Student: The target is a RidA family protein from Alphaproteobacteria: MTVHLSPYARNNEVVFTSGQGGFNEQGLIQGDIAEQTVRTLRCIEKLLAESDLTLADVGKTTVWLARAEDFAAFNSAYADVFGNHKPARTTVVSGLVVAGGLVEIEAIAWKHAVADAGTSKHG

The starting minibinder is: MIELDDDLTEEEKEEGLKALEELKKEGKISSTEPGTARYTSKKGNTFVVYFILSLKRFEIVKIR

Computed backbone of the complex, before any changes:
Amino acid sequence: MTVHLSPYARNNEVVFTSGQGGFNEQGLIQGDIAEQTVRTLRCIEKLLAESDLTLADVGKTTVWLARAEDFAAFNSAYADVFGNHKPARTTVVSGLVVAGGLVEIEAIAWKHAVADAGTSKHG
Amino acid sequence: MIELDDDLTEEEKEEGLKALEELKKEGKISSTEPGTARYTSKKGNTFVVYFILSLKRFEIVKIR
Repeated sequence: MTVHLSPYARNNEVVFTSGQGGFNEQGLIQGDIAEQTVRTLRCIEKLLAESDLTLADVGKTTVWLARAEDFAAFNSAYADVFGNHKPARTTVVSGLVVAGGLVEIEAIAWKHAVADAGTSKHG
Repeated sequence: MIELDDDLTEEEKEEGLKALEELKKEGKISSTEPGTARYTSKKGNTFVVYFILSLKRFEIVKIR
């Protein structure tokens, strides 16, 4: 069965991103884990913006790290980007397909707190 | 240190740098702690500015 929905992530504004890496315009991944983490989250943010969502709308991330020793530096850079917003998160160590890749992140995001705020004539 | 998106026009880069300066003046972002803030320019372009403490760097992203 290839069709599967989370029983708890239902609304018409849910966005699932593909896994993102820290690619530059030349299709290369460069920099250490902190740099790659920041660039990866910037890519996710740009994808979400196409649906009028921000990183504050992310409910869940899944993170693949190439090396366990990168966890602390990854976590610090990740926290710098998300600030006070703390999505649910899975973090595991795994081989990554792209050469030079230290991190890959996918996100699930939706507007759940904004039904009455600023996006309607009455709000 | 400041990093802007590679694909911005020179005008958009100037708007992004102004966004950073305005957010700093308003106290919404600083170089002493991690932070994120949004700024919409007079032209309607929206920037998200981050301070990434781990990199000691401002990041400026145009999202719209």

Tutor: Every structure and binding outcome here comes from computation rather than experiment.

Student: The first mutant is T36I+Y50A+E59D. Binder Thr36 grazes target Val81, Tyr50 hydrogen-bonds to target Glu45 and rests on Leu55 and Val81, and Glu59 contacts target Val38 and salt-bridges Arg42. Is it predicted to improve on the starting template?

Tutor: No, it is a step backward. No reliable bound arrangement emerges, and the blame cannot be divided among the substitutions.

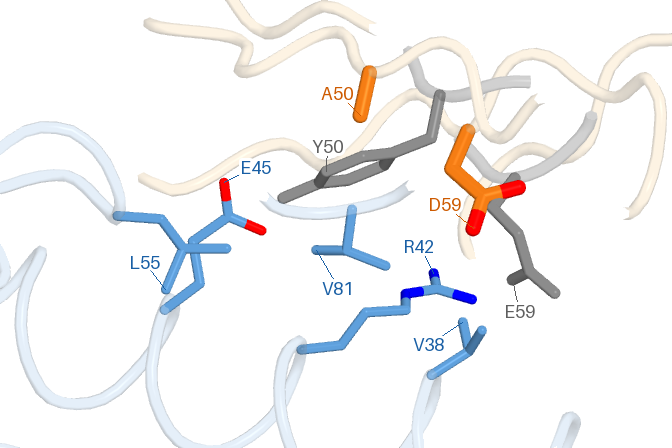
E59D and Y50A near target Val38, Arg42, Glu45, Leu55 and Val81, with old side chains gray, new ones orange and target residues blue. These views use one predicted model apiece and draw its polar contacts as dashes; the discussion ignores those that don't recur across predictions.

Student: In V48S+Y50A+L53K, Tyr50 goes again, along with Val48, which leans on target Glu45, and Leu53, whose backbone hydrogen-bonds to target Asp80. Beneficial, detrimental or neutral?

Tutor: Beneficial, by prediction, so this becomes the template. Ser48 hydrogen-bonds to target Arg42 and Glu45, Ala50 brushes Arg42, and Lys53 keeps the backbone bond. A small hydroxyl plausibly suits those charged neighbors, though no substitution is tested alone.

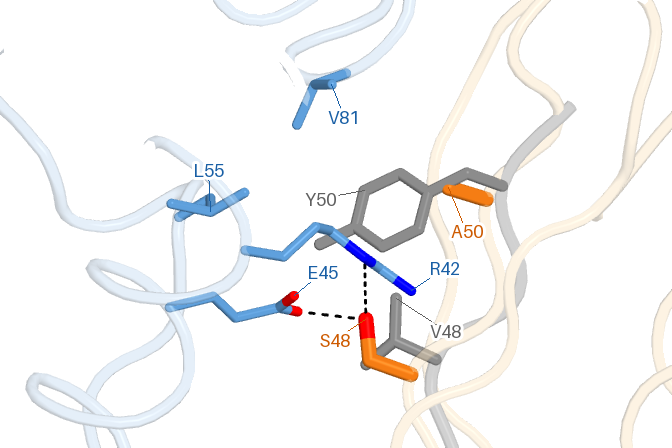
Y50A and V48S near target Arg42, Glu45, Leu55 and Val81.

Student: Binder Val61 lies against target Arg42 and Lys46. Is V61I modelled as tighter or looser?

Tutor: Tighter, and it is carried forward. Ile61 has the same partners; its extra carbon may better cover the nonpolar stems of those long side chains.

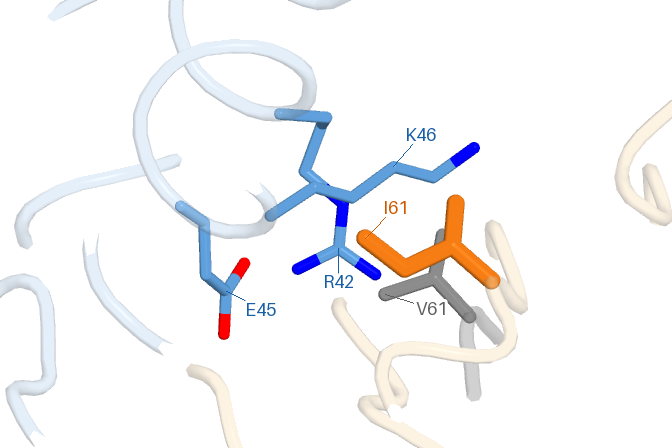
V61I beside target Arg42, Glu45 and Lys46.

Student: A50D+K53H+R57Y replaces Ala50 near target Arg42, Lys53 at target Asp80, and Arg57, which salt-bridges target Glu35. Which way does predicted binding move?

Tutor: Sharply downward, with no convincing complex. Removing positive charge and adding negative charge near acidic target residues may hurt, but the effects are inseparable.

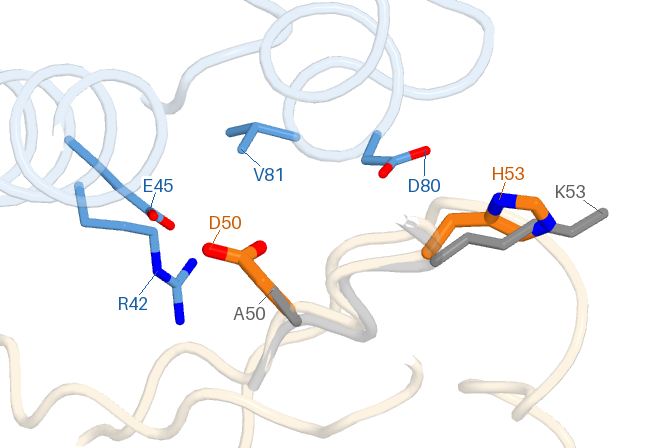
K53H and A50D laid onto the template's pose, near target Arg42, Glu45, Asp80 and Val81.

Student: Binder Glu59 now makes a backbone hydrogen bond to target Arg42. Is E59Q an expected improvement?

Tutor: No, it is roughly equal, and the template stays. Gln59 keeps that bond and adds hydrogen bonding and packing with Arg42, perhaps offsetting the lost charge.

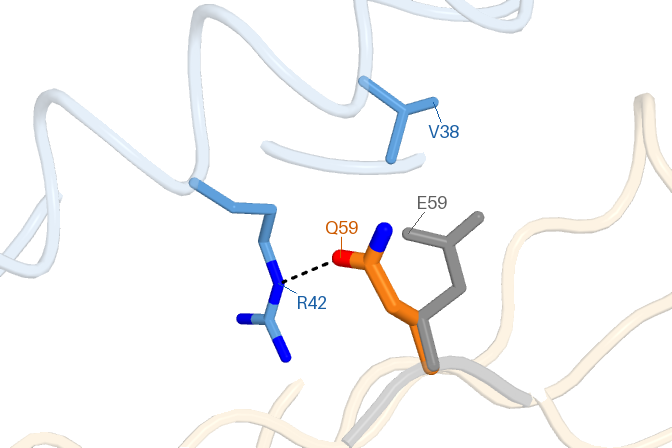
E59Q beside target Val38 and Arg42.

Student: How would you label I63K, where the isoleucine sits against target Ala49?

Tutor: Strongly detrimental in the prediction, which finds no dependable binding mode. Lysine probably trades useful nonpolar contact for a charge near target Lys46.

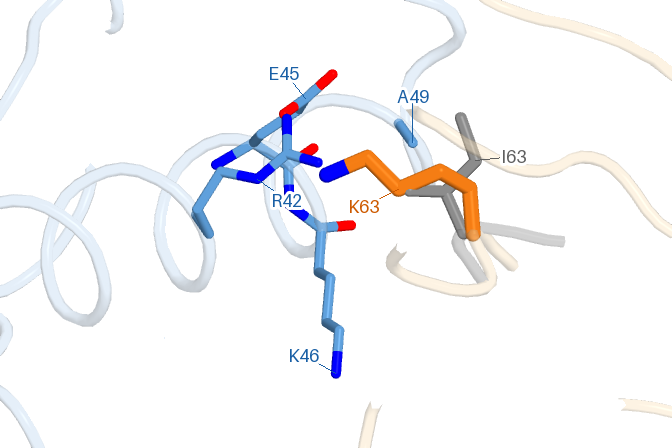
I63K laid onto the template's pose, near target Arg42, Glu45, Lys46 and Ala49.

Student: Binder Ile60 only skims target Arg42. Does I60E give a tighter or looser binder?

Tutor: Far looser, as computed, with no trustworthy placement. So slight a contact cannot explain that; the isoleucine may instead support the binder's own fold.

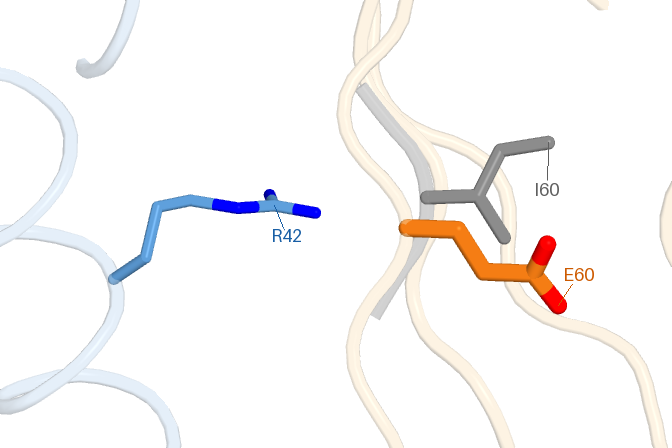
I60E near target Arg42.

Student: Where does E59K push binding, given Glu59's backbone bond to target Arg42?

Tutor: Steeply downward in the model. Lys59 retains the bond and touches target Val38, but brings its positive charge close to target Arg39. Repulsion is the likely cost.

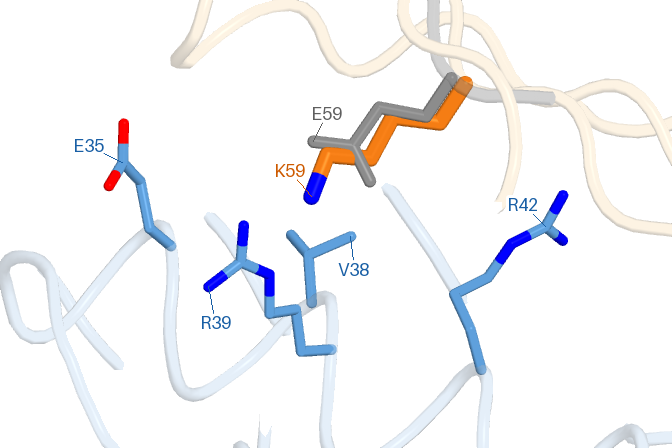
E59K among target Glu35, Val38, Arg39 and Arg42.

Student: Binder Leu55, in a loop, nestles against target Ala34, Glu35 and Val38. Does L55I improve on the template?

Tutor: No, it is a predicted step backward. Ile55 just grazes Ala34. Branching nearer the backbone apparently leaves it short of the helix surface that leucine covers.

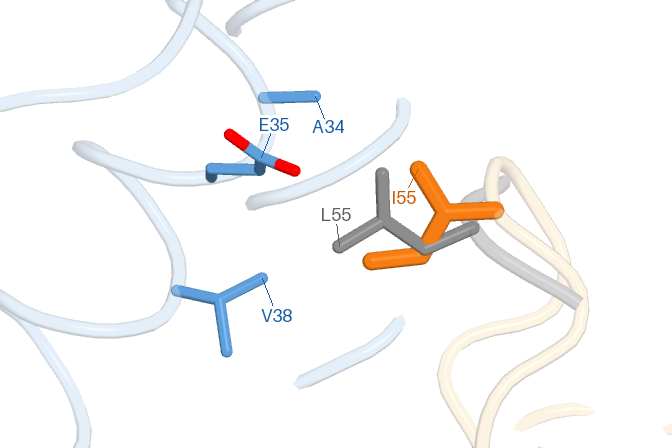
L55I beside target Ala34, Glu35 and Val38.

Student: What label goes to E59D alone, shortening the residue whose backbone bonds to target Arg42?

Tutor: Beneficial, the prediction says, and it joins the template. The backbone bond persists, so the contacts reveal little; a shorter acid may sit better beside Arg42. This substitution was also in the first mutant, so a losing combination can hide a useful change.

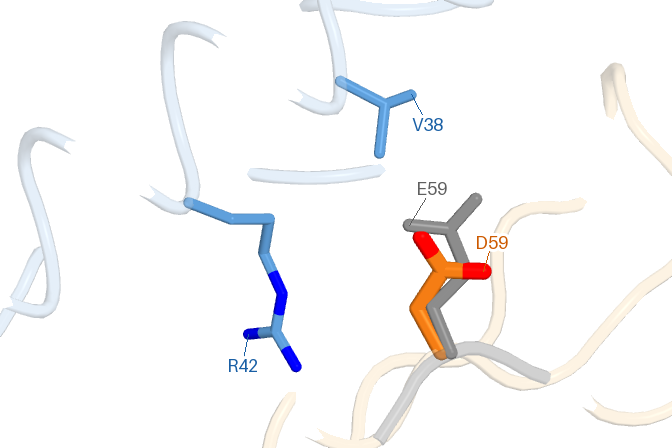
E59D beside target Val38 and Arg42.

Student: D5P+D7S replaces Asp5, which salt-bridges target Lys46, and Asp7, at the fringe of target Glu25. Tighter or looser?

Tutor: Predicted tighter, and both are kept. Pro5 gives up the bridge and brushes Glu25, while Ser7 and the backbone of binder Asp6 hydrogen-bond to Glu25. Less negative charge probably helps this loop approach the glutamate, though the credit belongs to the pair.

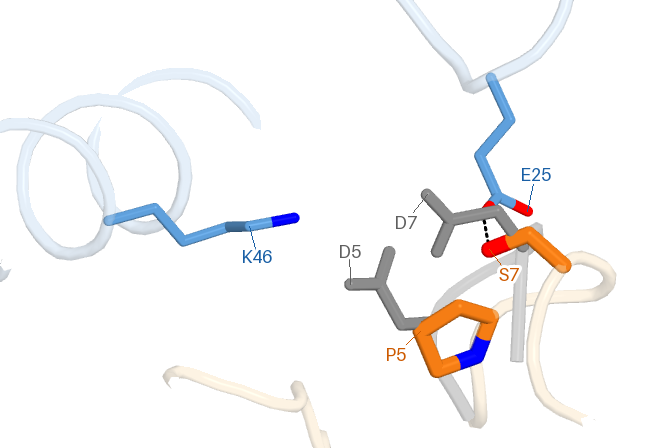
D7S and D5P near target Glu25 and Lys46.

Student: Binder Val49, Lys62 and Arg64 lightly touch target Arg42, Lys46 and Asp52, respectively. In which direction does V49K+K62R+R64E move binding?

Tutor: Far downward by computation, leaving no credible complex. Those faint contacts do not explain it, though a lysine at 49 might disturb the binder's sheet.

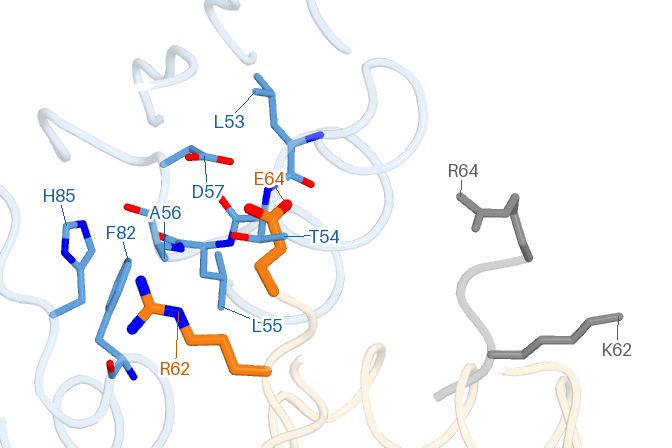
K62R and R64E laid onto the template's pose, near target residues including Leu53, Thr54, Leu55 and Asp57.

Student: Binder Ile63 now lies across target Glu45, Lys46 and Ala49. Is I63V any improvement?

Tutor: No, the prediction is about level, so Ile63 stays. Val63 packs only on Glu45, suggesting that a smaller nonpolar residue suffices where lysine does not.

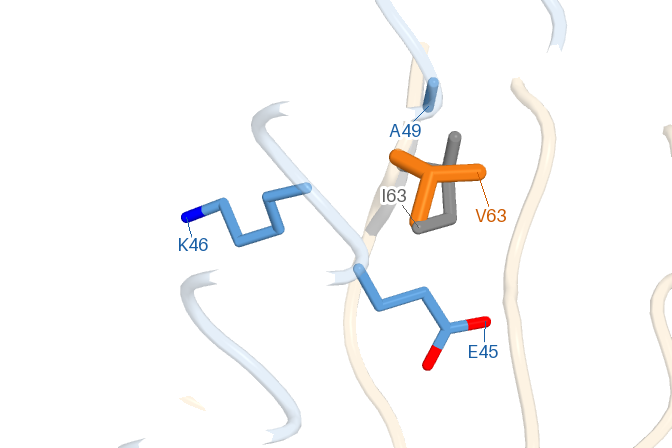
I63V beside target Glu45, Lys46 and Ala49.

Student: Binder Ile52 presses on target Val38 and Asp80. Is I52K beneficial, detrimental or neutral?

Tutor: Highly detrimental in the model, and no reliable docking remains. Despite the nearby aspartate, this spot seems to need a hydrophobic partner for Val38.

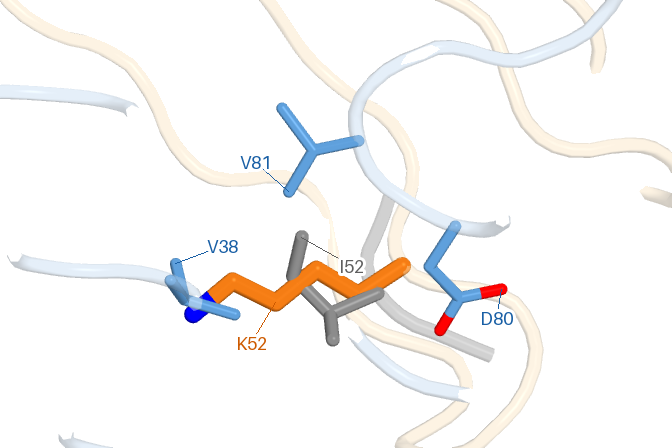
I52K near target Val38, Asp80 and Val81.

Student: Does I61Y, replacing the isoleucine against target Arg42 and Lys46, tighten or loosen binding?

Tutor: It is expected to loosen it greatly. Tyr61 packs only on Lys46, binder Asp59 loses a salt bridge to Arg42, and binder Ile63 leaves target Glu45 and Lys46. The ring is probably too bulky and displaces the strand.

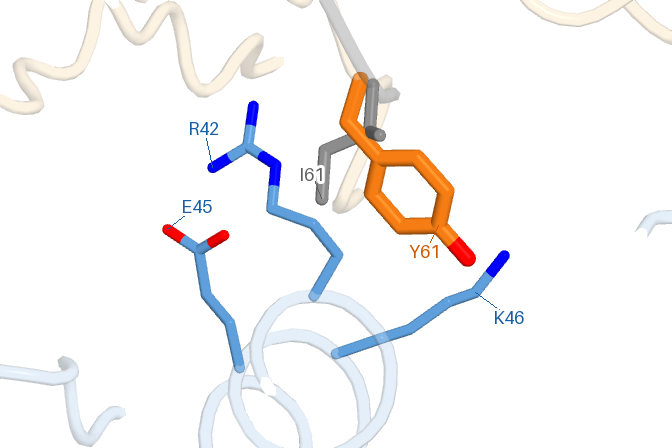
I61Y beside target Arg42, Glu45 and Lys46.

Student: Binder Ala50 scarcely reaches target Arg42. Which way does A50V take binding?

Tutor: Upward in the prediction, giving a new template. Val50 packs against Arg42, likely filling spare room. Contacts around target Asp80 also shift: binder Gly35 gains a backbone bond and Lys53 gains packing, while Ile52 and Ser54 loosen their hold.

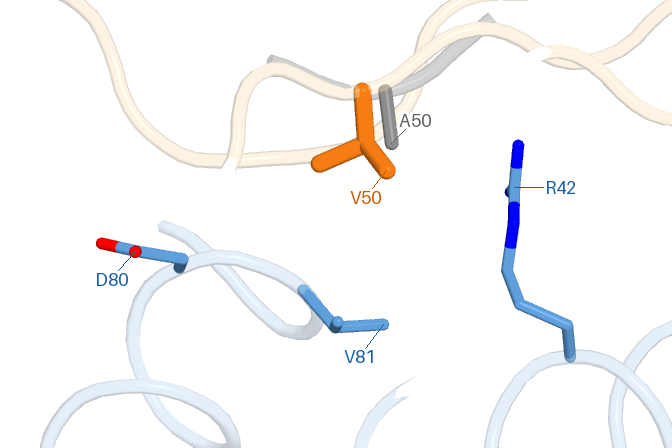
A50V near target Arg42, Asp80 and Val81.

Student: Binder Ser54 makes only glancing contact with target Ala34 and Asp80. Does S54Q improve matters?

Tutor: No, it is a computed step backward. Gln54 packs on target Ala34 and Ala73 and hydrogen-bonds to Ser76, Ala77 and Asp80, but binder Lys53 loses its packing and salt bridge with Asp80. The new contacts apparently cost more than they return.

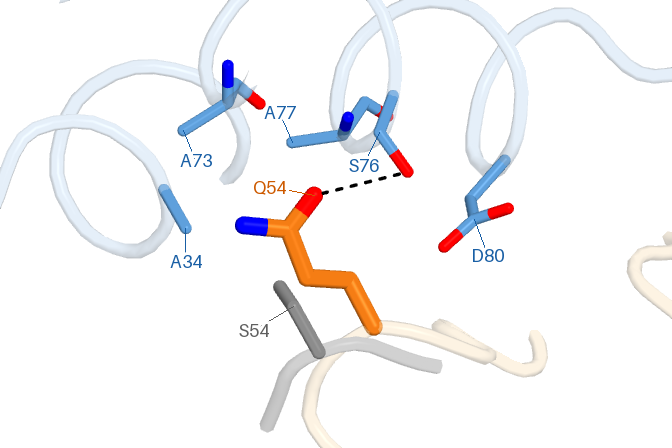
S54Q among target Ala34, Ala73, Ser76, Ala77 and Asp80.

Student: P34A+R57E replaces Pro34, resting on target Asp80 and Gly83, and Arg57, paired with target Glu35. Which label fits?

Tutor: Severely detrimental, as modelled. Ala34 keeps only Asp80, Glu57 has no lasting target partner, and binder Gly35 and Lys53 lose contacts with Asp80. Charge reversal opposite Glu35 is a plausible cause, but losing proline's rigidity could matter too.

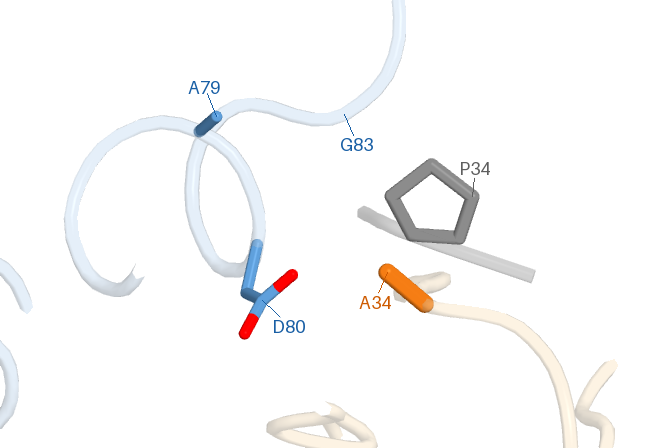
P34A near target Ala79, Asp80 and Gly83.

Student: Binder Ser48 hydrogen-bonds to target Arg42 and Glu45. Is S48K tighter or looser?

Tutor: Much looser, by prediction. Lys48 salt-bridges Glu45 but sits close to the like-charged Arg42, and serine's hydrogen bonds vanish. A small neutral residue can presumably serve both neighbors, whereas lysine attracts one and repels the other.

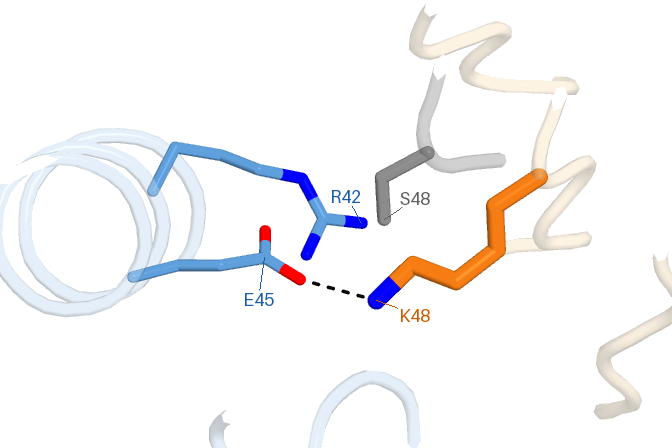
S48K beside target Arg42 and Glu45.

Student: Which design comes out best overall?

Tutor: The template carrying D5P+D7S+V48S+Y50V+L53K+E59D+V61I, which has a confidently modelled interface and is predicted to bind far better than the start: MIELPDSLTEEEKEEGLKALEELKKEGKISSTEPGTARYTSKKGNTFSVVFIKSLKRFDIIKIR

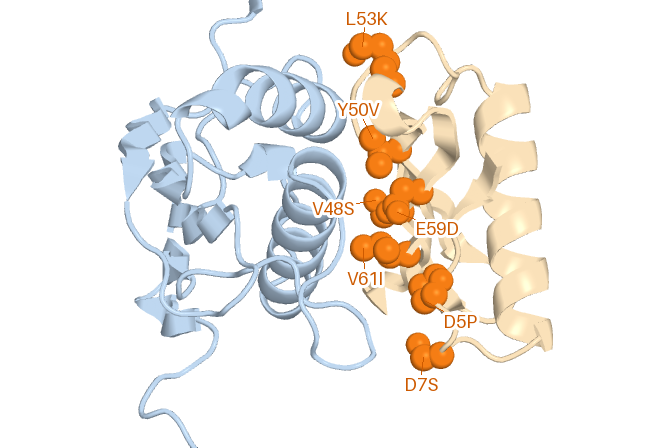
The final complex, with the target pale blue, the binder pale orange and side chains that differ from the start as orange spheres.

Student: What does this target want from a binder?

Tutor: The predictions favor a sheet laid against the target helix running through Val38, Arg42, Glu45 and Lys46. Around Arg42, they favor a small hydrogen-bonding serine at binder position 48, a short acid at 59, and moderate aliphatic side chains, Val50 and Ile61. Binder Ile52 covers target Val38, Leu55 fits against Ala34 and Glu35, and position 63 accepts isoleucine or valine.

At the edges, the favored design pairs binder Arg57 with target Glu35, sets Pro34, Gly35 and Lys53 against target Asp80, and offers Ser7 to target Glu25, although those residues are not tested singly.

The predictions argue against lysine at 48 or 59 near the target's arginines, charges replacing the isoleucines at 52, 60 or 63, tyrosine at 61, isoleucine at 55 and glutamine at 54. They reward a close fit in size and charge more than simply adding contacts.